Our target is the large ribosomal subunit protein uL23.

Target sequence: MPSFDPRDLADLVRRPIVTEKATILMEQNKYTFEVIPKASKPEIKAAIEDLFQVKVVKVNTNLPPRKKRRVGKFIGYKPQYKRAIVTVAPGDEDKIRQVLFPEV

Starting nanobody, numbered sequentially like the target: EVQLVESGGGLVQAGGSLRLSCAASGSISSALAVGWYRQAPGKQRVVVASIWSSDFKLYSNSVKGRFTISRDNAKNTVYLQMNSLKPEDTAVYYCWLFRGATDYYWGQGTQVTVSS

This is the structural model for those sequences.
């Protein structure tokens, strides 16, 4: 496992994702985050465990398709970020929910 | 340890505006999230708004479009601009800062009262 500085961990996790689907997943103890695209599953697990003091049992990631952006004669892509769905061990729910979601 | 001191609360008419400030004794730029929650008498506290390390701003549905969160990292200060205030916004507003589970801080609060 790579060693992580706490400040590097804060840079890895960008924001929570609070869509309706993400909110439904919270009932299954699954929490969705936007992370940097280069973050690996072990890095995401380590970041969440350290930041929230929870045990992570599973990490699923998805890198959404890039959206095209036209700038003059050039076609490029908007910056995109990886989505991570983190499954937290039973009993650790309150440690993560109390920080993340204003309407929970 | 970080100390948080809220200011800017008070009595205001419905439809009015207030700007809350939260001065931190330590760096807010290293925090994963900073924000505001409120607690009305006899109610559970609810998170109102937060600003994340990516500058992503998250608002509760009840305040979206009316409240704006911002920060000044150089001054270690978080702001909440509250416009179009309603009587249901009456509460004690608390600033909070999260760096991780062992570094979660909140202040003593500032009273906001909105009269009709």
């Amino acid at each position: 496992m790579p060693s992580f500085d706490p400040r590097d961990l804060a840079d890895l996790v960008r924001r929570p994702i609070v869509t309706e689907k993400a909110t439904i997943l919270m009932e299954q103890n699954k929490y969705t985050f936007e992370v940097i695209p280069k973050a690996s599953k072990p890095e995401i697990k380590a970041a969440i465990e350290d930041l929230f003091q929870v045990k992570v049992v599973k990490v699923n990631t998805n890198l959404p398709p890039r959206k095209k952006r036209r700038v003059g004669k050039f076609i490029g892509y908007k910056p995109q970020y990886k989505r991570a769905i983190v499954t937290v061990a039973p009993g650790d729910e309150d440690k993560i929910r109390q920080v993340l979601f204003p309407e929970v | 340890e970080v100390q948080l001191v809220e200011s800017g609360g008070g009595l205001v008419q419905a439809g009015g505006s207030l700007r809350l400030s939260c001065a931190a004794s330590g760096s807010i730029s290293s925090a994963l999230a900073v924000g505001w929650y409120r607690q009305a008498p006899g109610k559970q506290r609810v998170v109102v708004a937060s600003i994340w390390s990516s500058d992503f701003k998250l608002y509760s549905n009840s305040v979206k479009g009316r409240f704006t969160i911002s920060r000044d990292n150089a001054k270690n200060t978080v702001y909440l601009q509250m416009n179009s205030l309603k009587p249901e916004d009456t509460a004690v507003y608390y600033c909070w800062l999260f760096r991780g589970a062992t570094d979660y801080y909140w202040g003593q609060g500032t009273q906001v009262t909105v009269s009709s």

Every structure and effect we discuss comes from computation, with nothing measured at the bench.

We begin with a variant carrying two mutations, S54R and F98I. In the binder's CDR2, S54 rests against target R14 and hydrogen-bonds to its backbone, while F98 in CDR3 lies against target F52 and V99. The pair is predicted to bind worse, and no reliable complex emerges. An arginine beside R14 could be repelled, and isoleucine may cover less hydrophobic surface than a ring, but we cannot separate the two effects. The starting design remains our baseline.

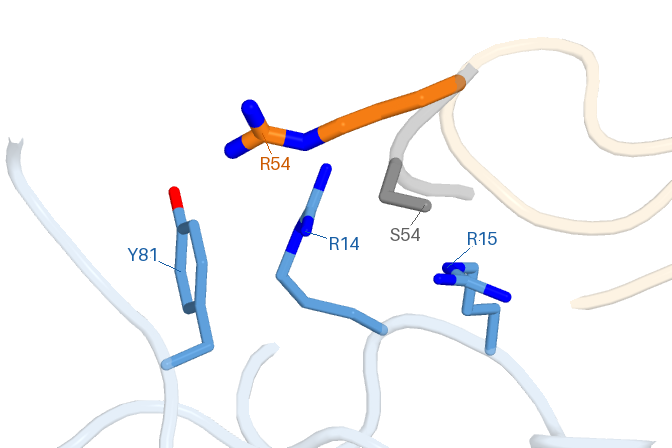
S54R near target R14, R15 and Y81, with the old side chain in gray, the new one in orange and target residues in blue. The close-ups each come from a single predicted structure, whose polar contacts are dashed; the text goes by what most predictions agree on, which may be fewer bonds.

Now take L58Q alone. This CDR2 leucine sits against the target's V18 and P102. The predicted effect is negative, and the binder's placement becomes uncertain. In this setting, a polar amide probably does not make up for the nonpolar contact that leucine supplies. We keep the baseline.

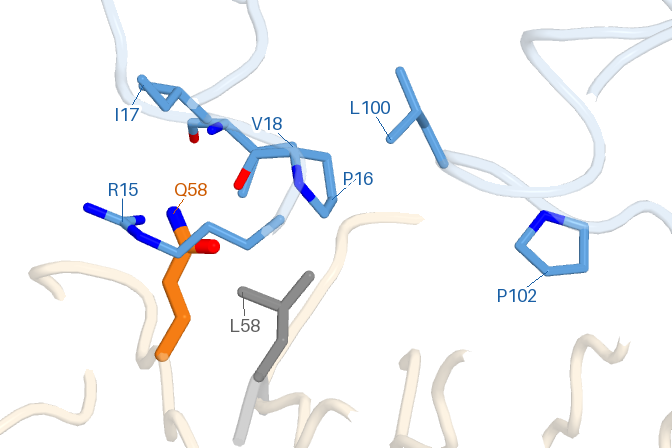
L58Q among target R15, P16, I17, V18, L100 and P102.

Next come S54Y and R99Y, replacing the serine that bonds to target R14 and a CDR3 arginine that only grazes target L51. This variant is predicted to bind worse, so it is set aside. Without a dependable pose we have no new contacts to inspect. Tyrosine may be too bulky so near the target's backbone, though the change at binder position 99 could also be responsible.

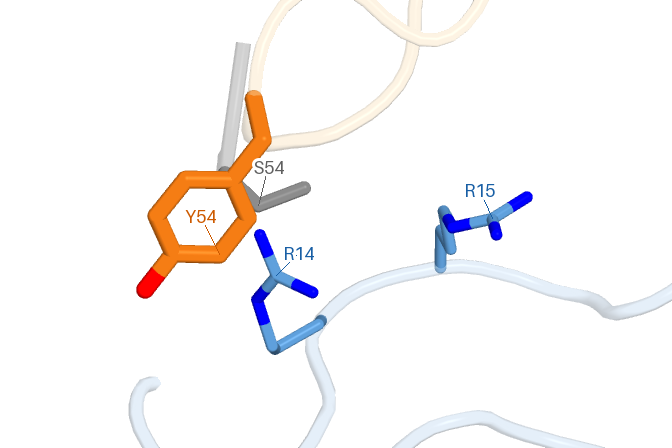
S54Y beside target R14 and R15.

What about F56W with F98Y? The binder's F56, in CDR2, leans on target R15, and its F98 meets target F52 and V99. Here the predicted effect is negative, with no convincing docking, and the baseline stands. Both positions remain aromatic, so keeping a ring is apparently not enough at one or both. Tryptophan needs more room, and tyrosine brings a hydroxyl to a nonpolar patch.

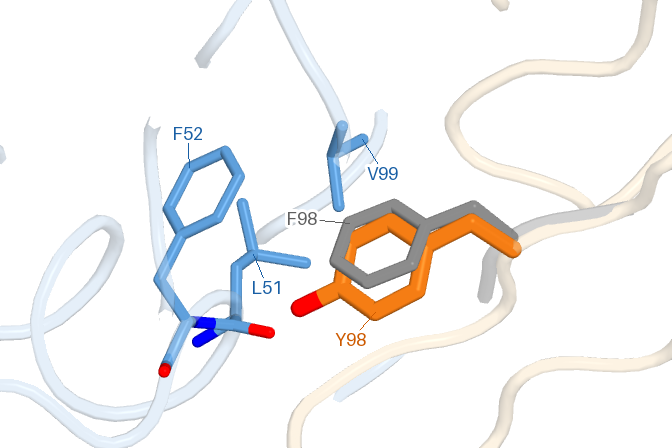
F98Y, with the variant laid onto the earlier design's pose, near target L51, F52 and V99.

Y59H changes a CDR2 tyrosine that just brushes target P102. Predicted binding is about the same, and we do not adopt the mutation. The histidine makes no lasting contact with the target. Elsewhere, binder F98 gains a contact with target L51, while binder L58 loses its contact with target P102. Position 59 seems too peripheral for this swap to matter much.

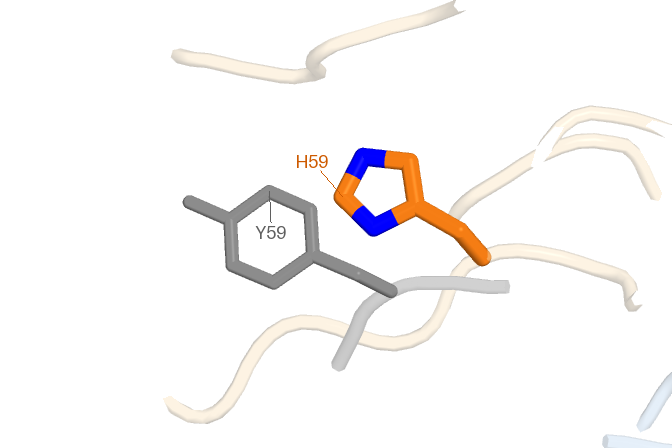
Y59H, with no target residue close enough to be drawn.

We return to binder position 58 with L58I, again replacing the leucine that meets target V18 and P102. The variant is predicted to bind worse and is dropped. Its pose cannot be trusted, even though isoleucine has leucine's size and hydrophobic character. Shape is a plausible explanation, since isoleucine branches closer to the backbone.

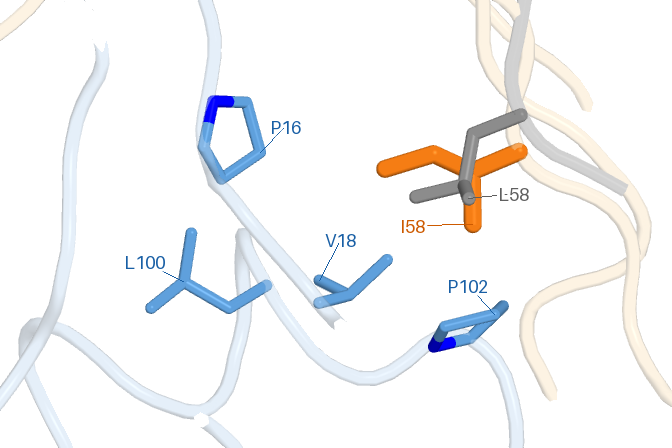
L58I near target P16, V18, L100 and P102.

Consider S54D together with W96I. The binder's S54 bonds to the backbone of target R14, and W96, in CDR3, has only a glancing contact with target V99. The predicted effect is roughly neutral, which leaves the baseline in place. D54 forms a salt bridge with target R14, and binder S53 now touches R14 too, but the aspartate also lies near the like charge of target E34. I96 has no persistent contact. The salt bridge may be offset by that repulsion, by the lost backbone bond or by removing the tryptophan.

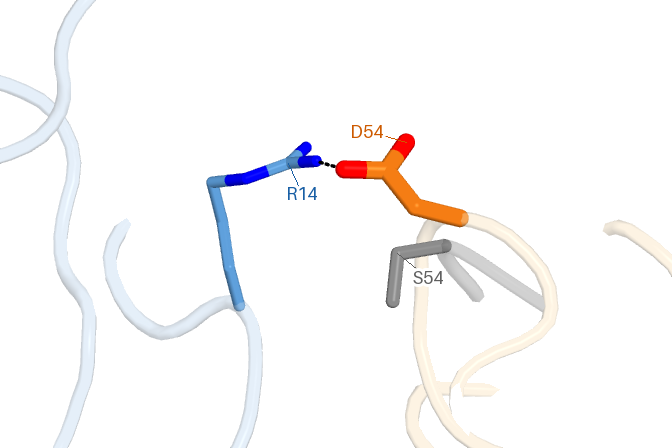
S54D beside target R14, with the old binder laid onto the new pose.

Over in CDR1, S30N replaces a serine that lightly touches target A10. We see essentially no change in predicted binding, and the serine stays. The asparagine finds no steady partner, although binder W52 picks up a contact with target V99. Exchanging one small polar residue for another at the rim probably gains little and costs little.

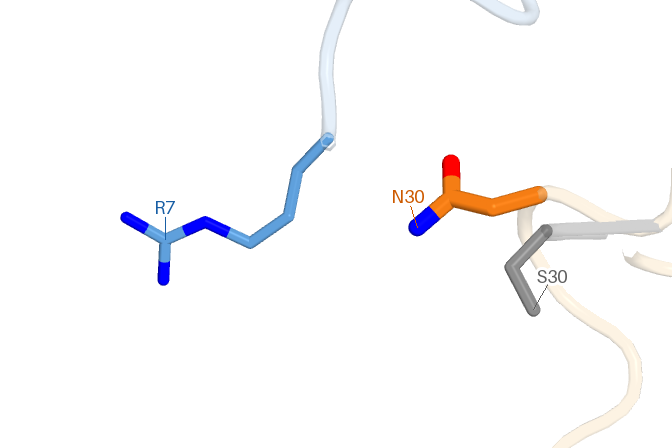
S30N near target R7.

The next variant combines W52F and A101F. In CDR2, W52 spans target R15, P16 and L100. In CDR3, A101 makes a backbone-to-backbone hydrogen bond with target L51 and nestles against target F52 and Q53. Together, these mutations are predicted to bind worse, and we discard them. The complex is no longer well defined. A smaller ring at 52 may lose coverage, while a large one at 101 may push the two backbones apart.

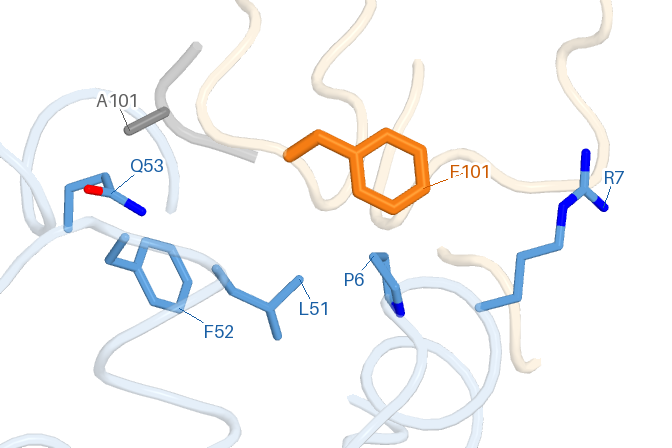
A101F, with the variant laid onto the earlier design's pose, near target P6, R7, L51, F52 and Q53.

Now we pair S54K with F98Y, altering the binder's contact with target R14 and its contact with target F52 and V99. The predicted effect is negative, and the baseline holds. No credible arrangement of the chains is found. Lysine puts a long, positive side chain beside an arginine, but F98Y also appeared in an earlier unfavorable pair, so either could be the cause.

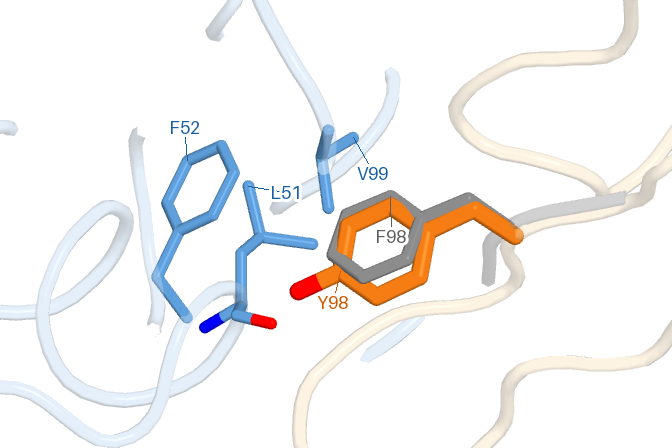
F98Y, with the variant laid onto the earlier design's pose, facing target L51, F52 and V99.

S54Y and A101Y put tyrosines in place of two small binder residues, which hydrogen-bond to the target backbone at R14 and L51, respectively. This combination is predicted to bind worse and goes no further. The binding geometry is unresolved, but crowding is a reasonable guess, since a close approach to a backbone can leave little space for a ring.

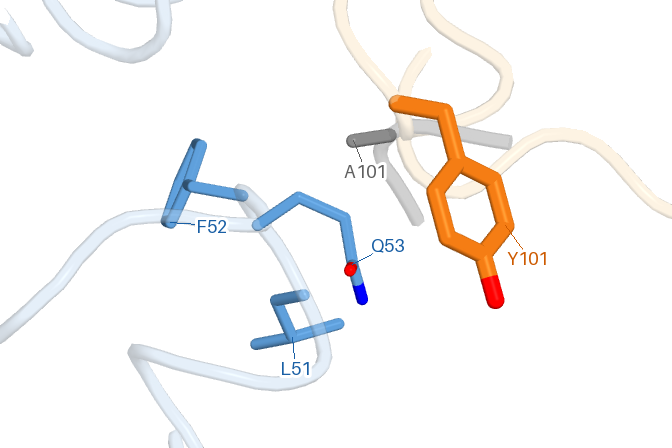
A101Y beside target L51, F52 and Q53.

With F98L we change only the phenylalanine that lies against target F52 and V99. Its predicted effect is negative, so F98 is retained. Again there is no trustworthy pose, but this time we can attribute the loss to one position. Leucine is hydrophobic too, which suggests that the patch prefers phenylalanine's broad, flat ring. That would fit the earlier pairs containing isoleucine or tyrosine here.

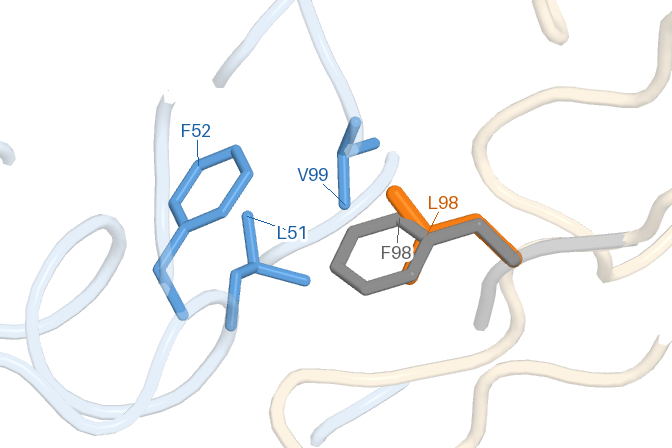
F98L, with the variant laid onto the earlier design's pose, near target L51, F52 and V99.

Let us look at L32E with S54Q. The binder's L32, in CDR1, contacts target V13 and L51, and S54 again starts out bonded to target R14. The variant is predicted to bind worse, and we stay with the baseline. The nanobody has no clear position on the target. Burying glutamate among nonpolar groups would be costly, and glutamine may be too long for position 54, though neither is tested alone.

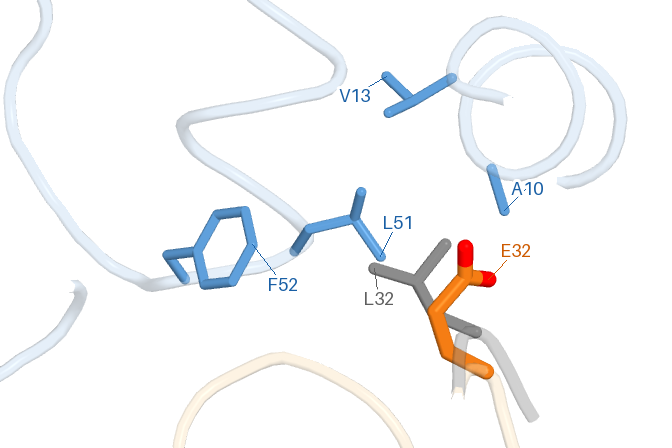
L32E among target A10, V13, L51 and F52.

Here L58Q is combined with G100T. The binder's leucine rests on target V18 and P102, and the CDR3 glycine makes only faint contact with target L51. This pair is predicted to bind better and becomes the baseline. T100 settles against target P6 and L51, while Q58 merely skims target P16, V18, V99 and L100. Binder F56 also gains target P16, and binder T102 gains target Q53. Since L58Q alone was unfavorable, G100T appears to make the difference, perhaps by filling space and steadying the loop. We cannot tell whether glutamine helps in its company or is simply tolerated.

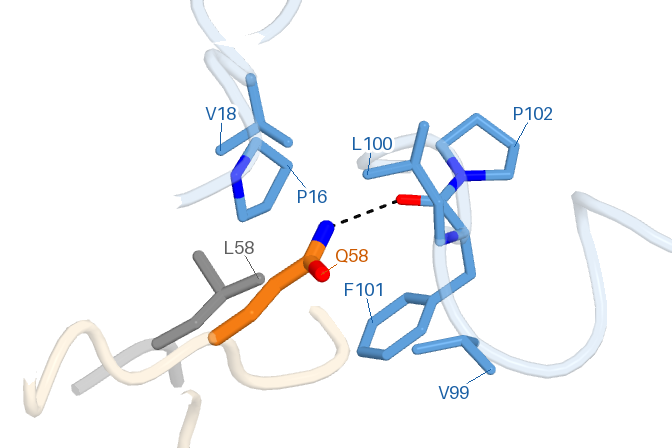
L58Q near target P16, V18, V99, L100, F101 and P102.

On that background we make A33I, at a CDR1 alanine with no consistent target contact. The predicted effect is positive, and the mutation joins the baseline. The isoleucine itself only just reaches target V99, while binder R99 now lies against target P6. So little direct contact hardly explains the gain; the larger side chain may instead support the neighboring loops.

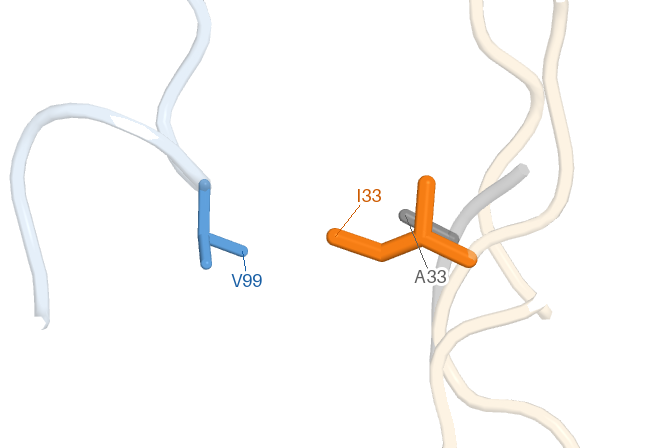
A33I near target V99.

We turn to S53R with Y104Q. In CDR2, S53 hydrogen-bonds to the backbone of target A10, whereas Y104 in CDR3 has no regular partner on the target. The variant is predicted to bind better, and both mutations enter the baseline. R53 forms a salt bridge with target D11 and lies along target R7 and A10, despite sharing R7's positive charge. Q104 still makes no stable contact. The salt bridge and added packing are the likelier explanation, although the two mutations are never separated.

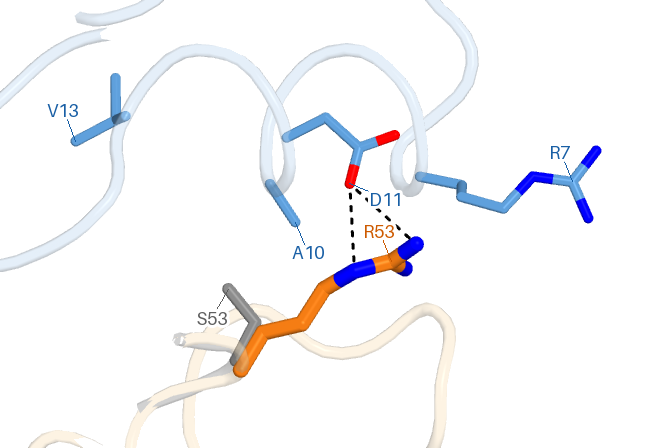
S53R among target R7, A10, D11 and V13.

That gives us the best design overall, carrying A33I, S53R, L58Q, G100T and Y104Q. It is predicted to bind far better than the starting nanobody, with a confidently modelled interface.

Final sequence: EVQLVESGGGLVQAGGSLRLSCAASGSISSALIVGWYRQAPGKQRVVVASIWRSDFKQYSNSVKGRFTISRDNAKNTVYLQMNSLKPEDTAVYYCWLFRTATDQYWGQGTQVTVSS

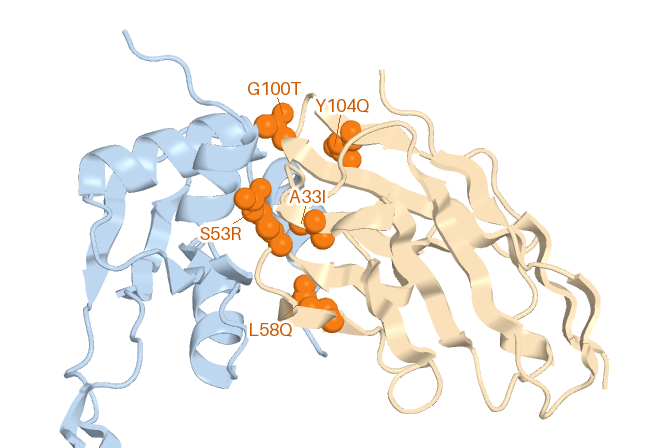
The whole final complex, with the target in pale blue, the binder in pale orange and side chains that differ from the start as orange spheres.

So what do the predictions favor against uL23? They favor nonpolar cover for the target's L51, F52 and V99, supplied by the binder's L32 and especially F98. Beside these, threonine at binder position 100 adds packing on target L51, and a small A101 keeps its backbone bond to that residue. Just behind the contact surface, isoleucine is preferred to alanine at binder position 33.

In CDR2, the favored design lays the aromatic W52 and F56 over target R15 and P16, keeps a compact S54 at the backbone of target R14, and reaches target D11 with R53. Near the target's C-terminus, its contacts are largely polar. Binder Q58 now hydrogen-bonds to the backbone of target L100 and F101, while in the framework N61 bonds to the backbone of target V104 and K64 pairs with target E103. Binder V47 and S60 rest on target F101.

The predictions argue against replacing binder F98 with leucine, or L58 with isoleucine or glutamine as a lone change. On the weaker evidence of paired mutations, they also discourage long or bulky side chains at 54, rings at 101, a negative charge at 32, and swapping the aromatics at 52 and 56.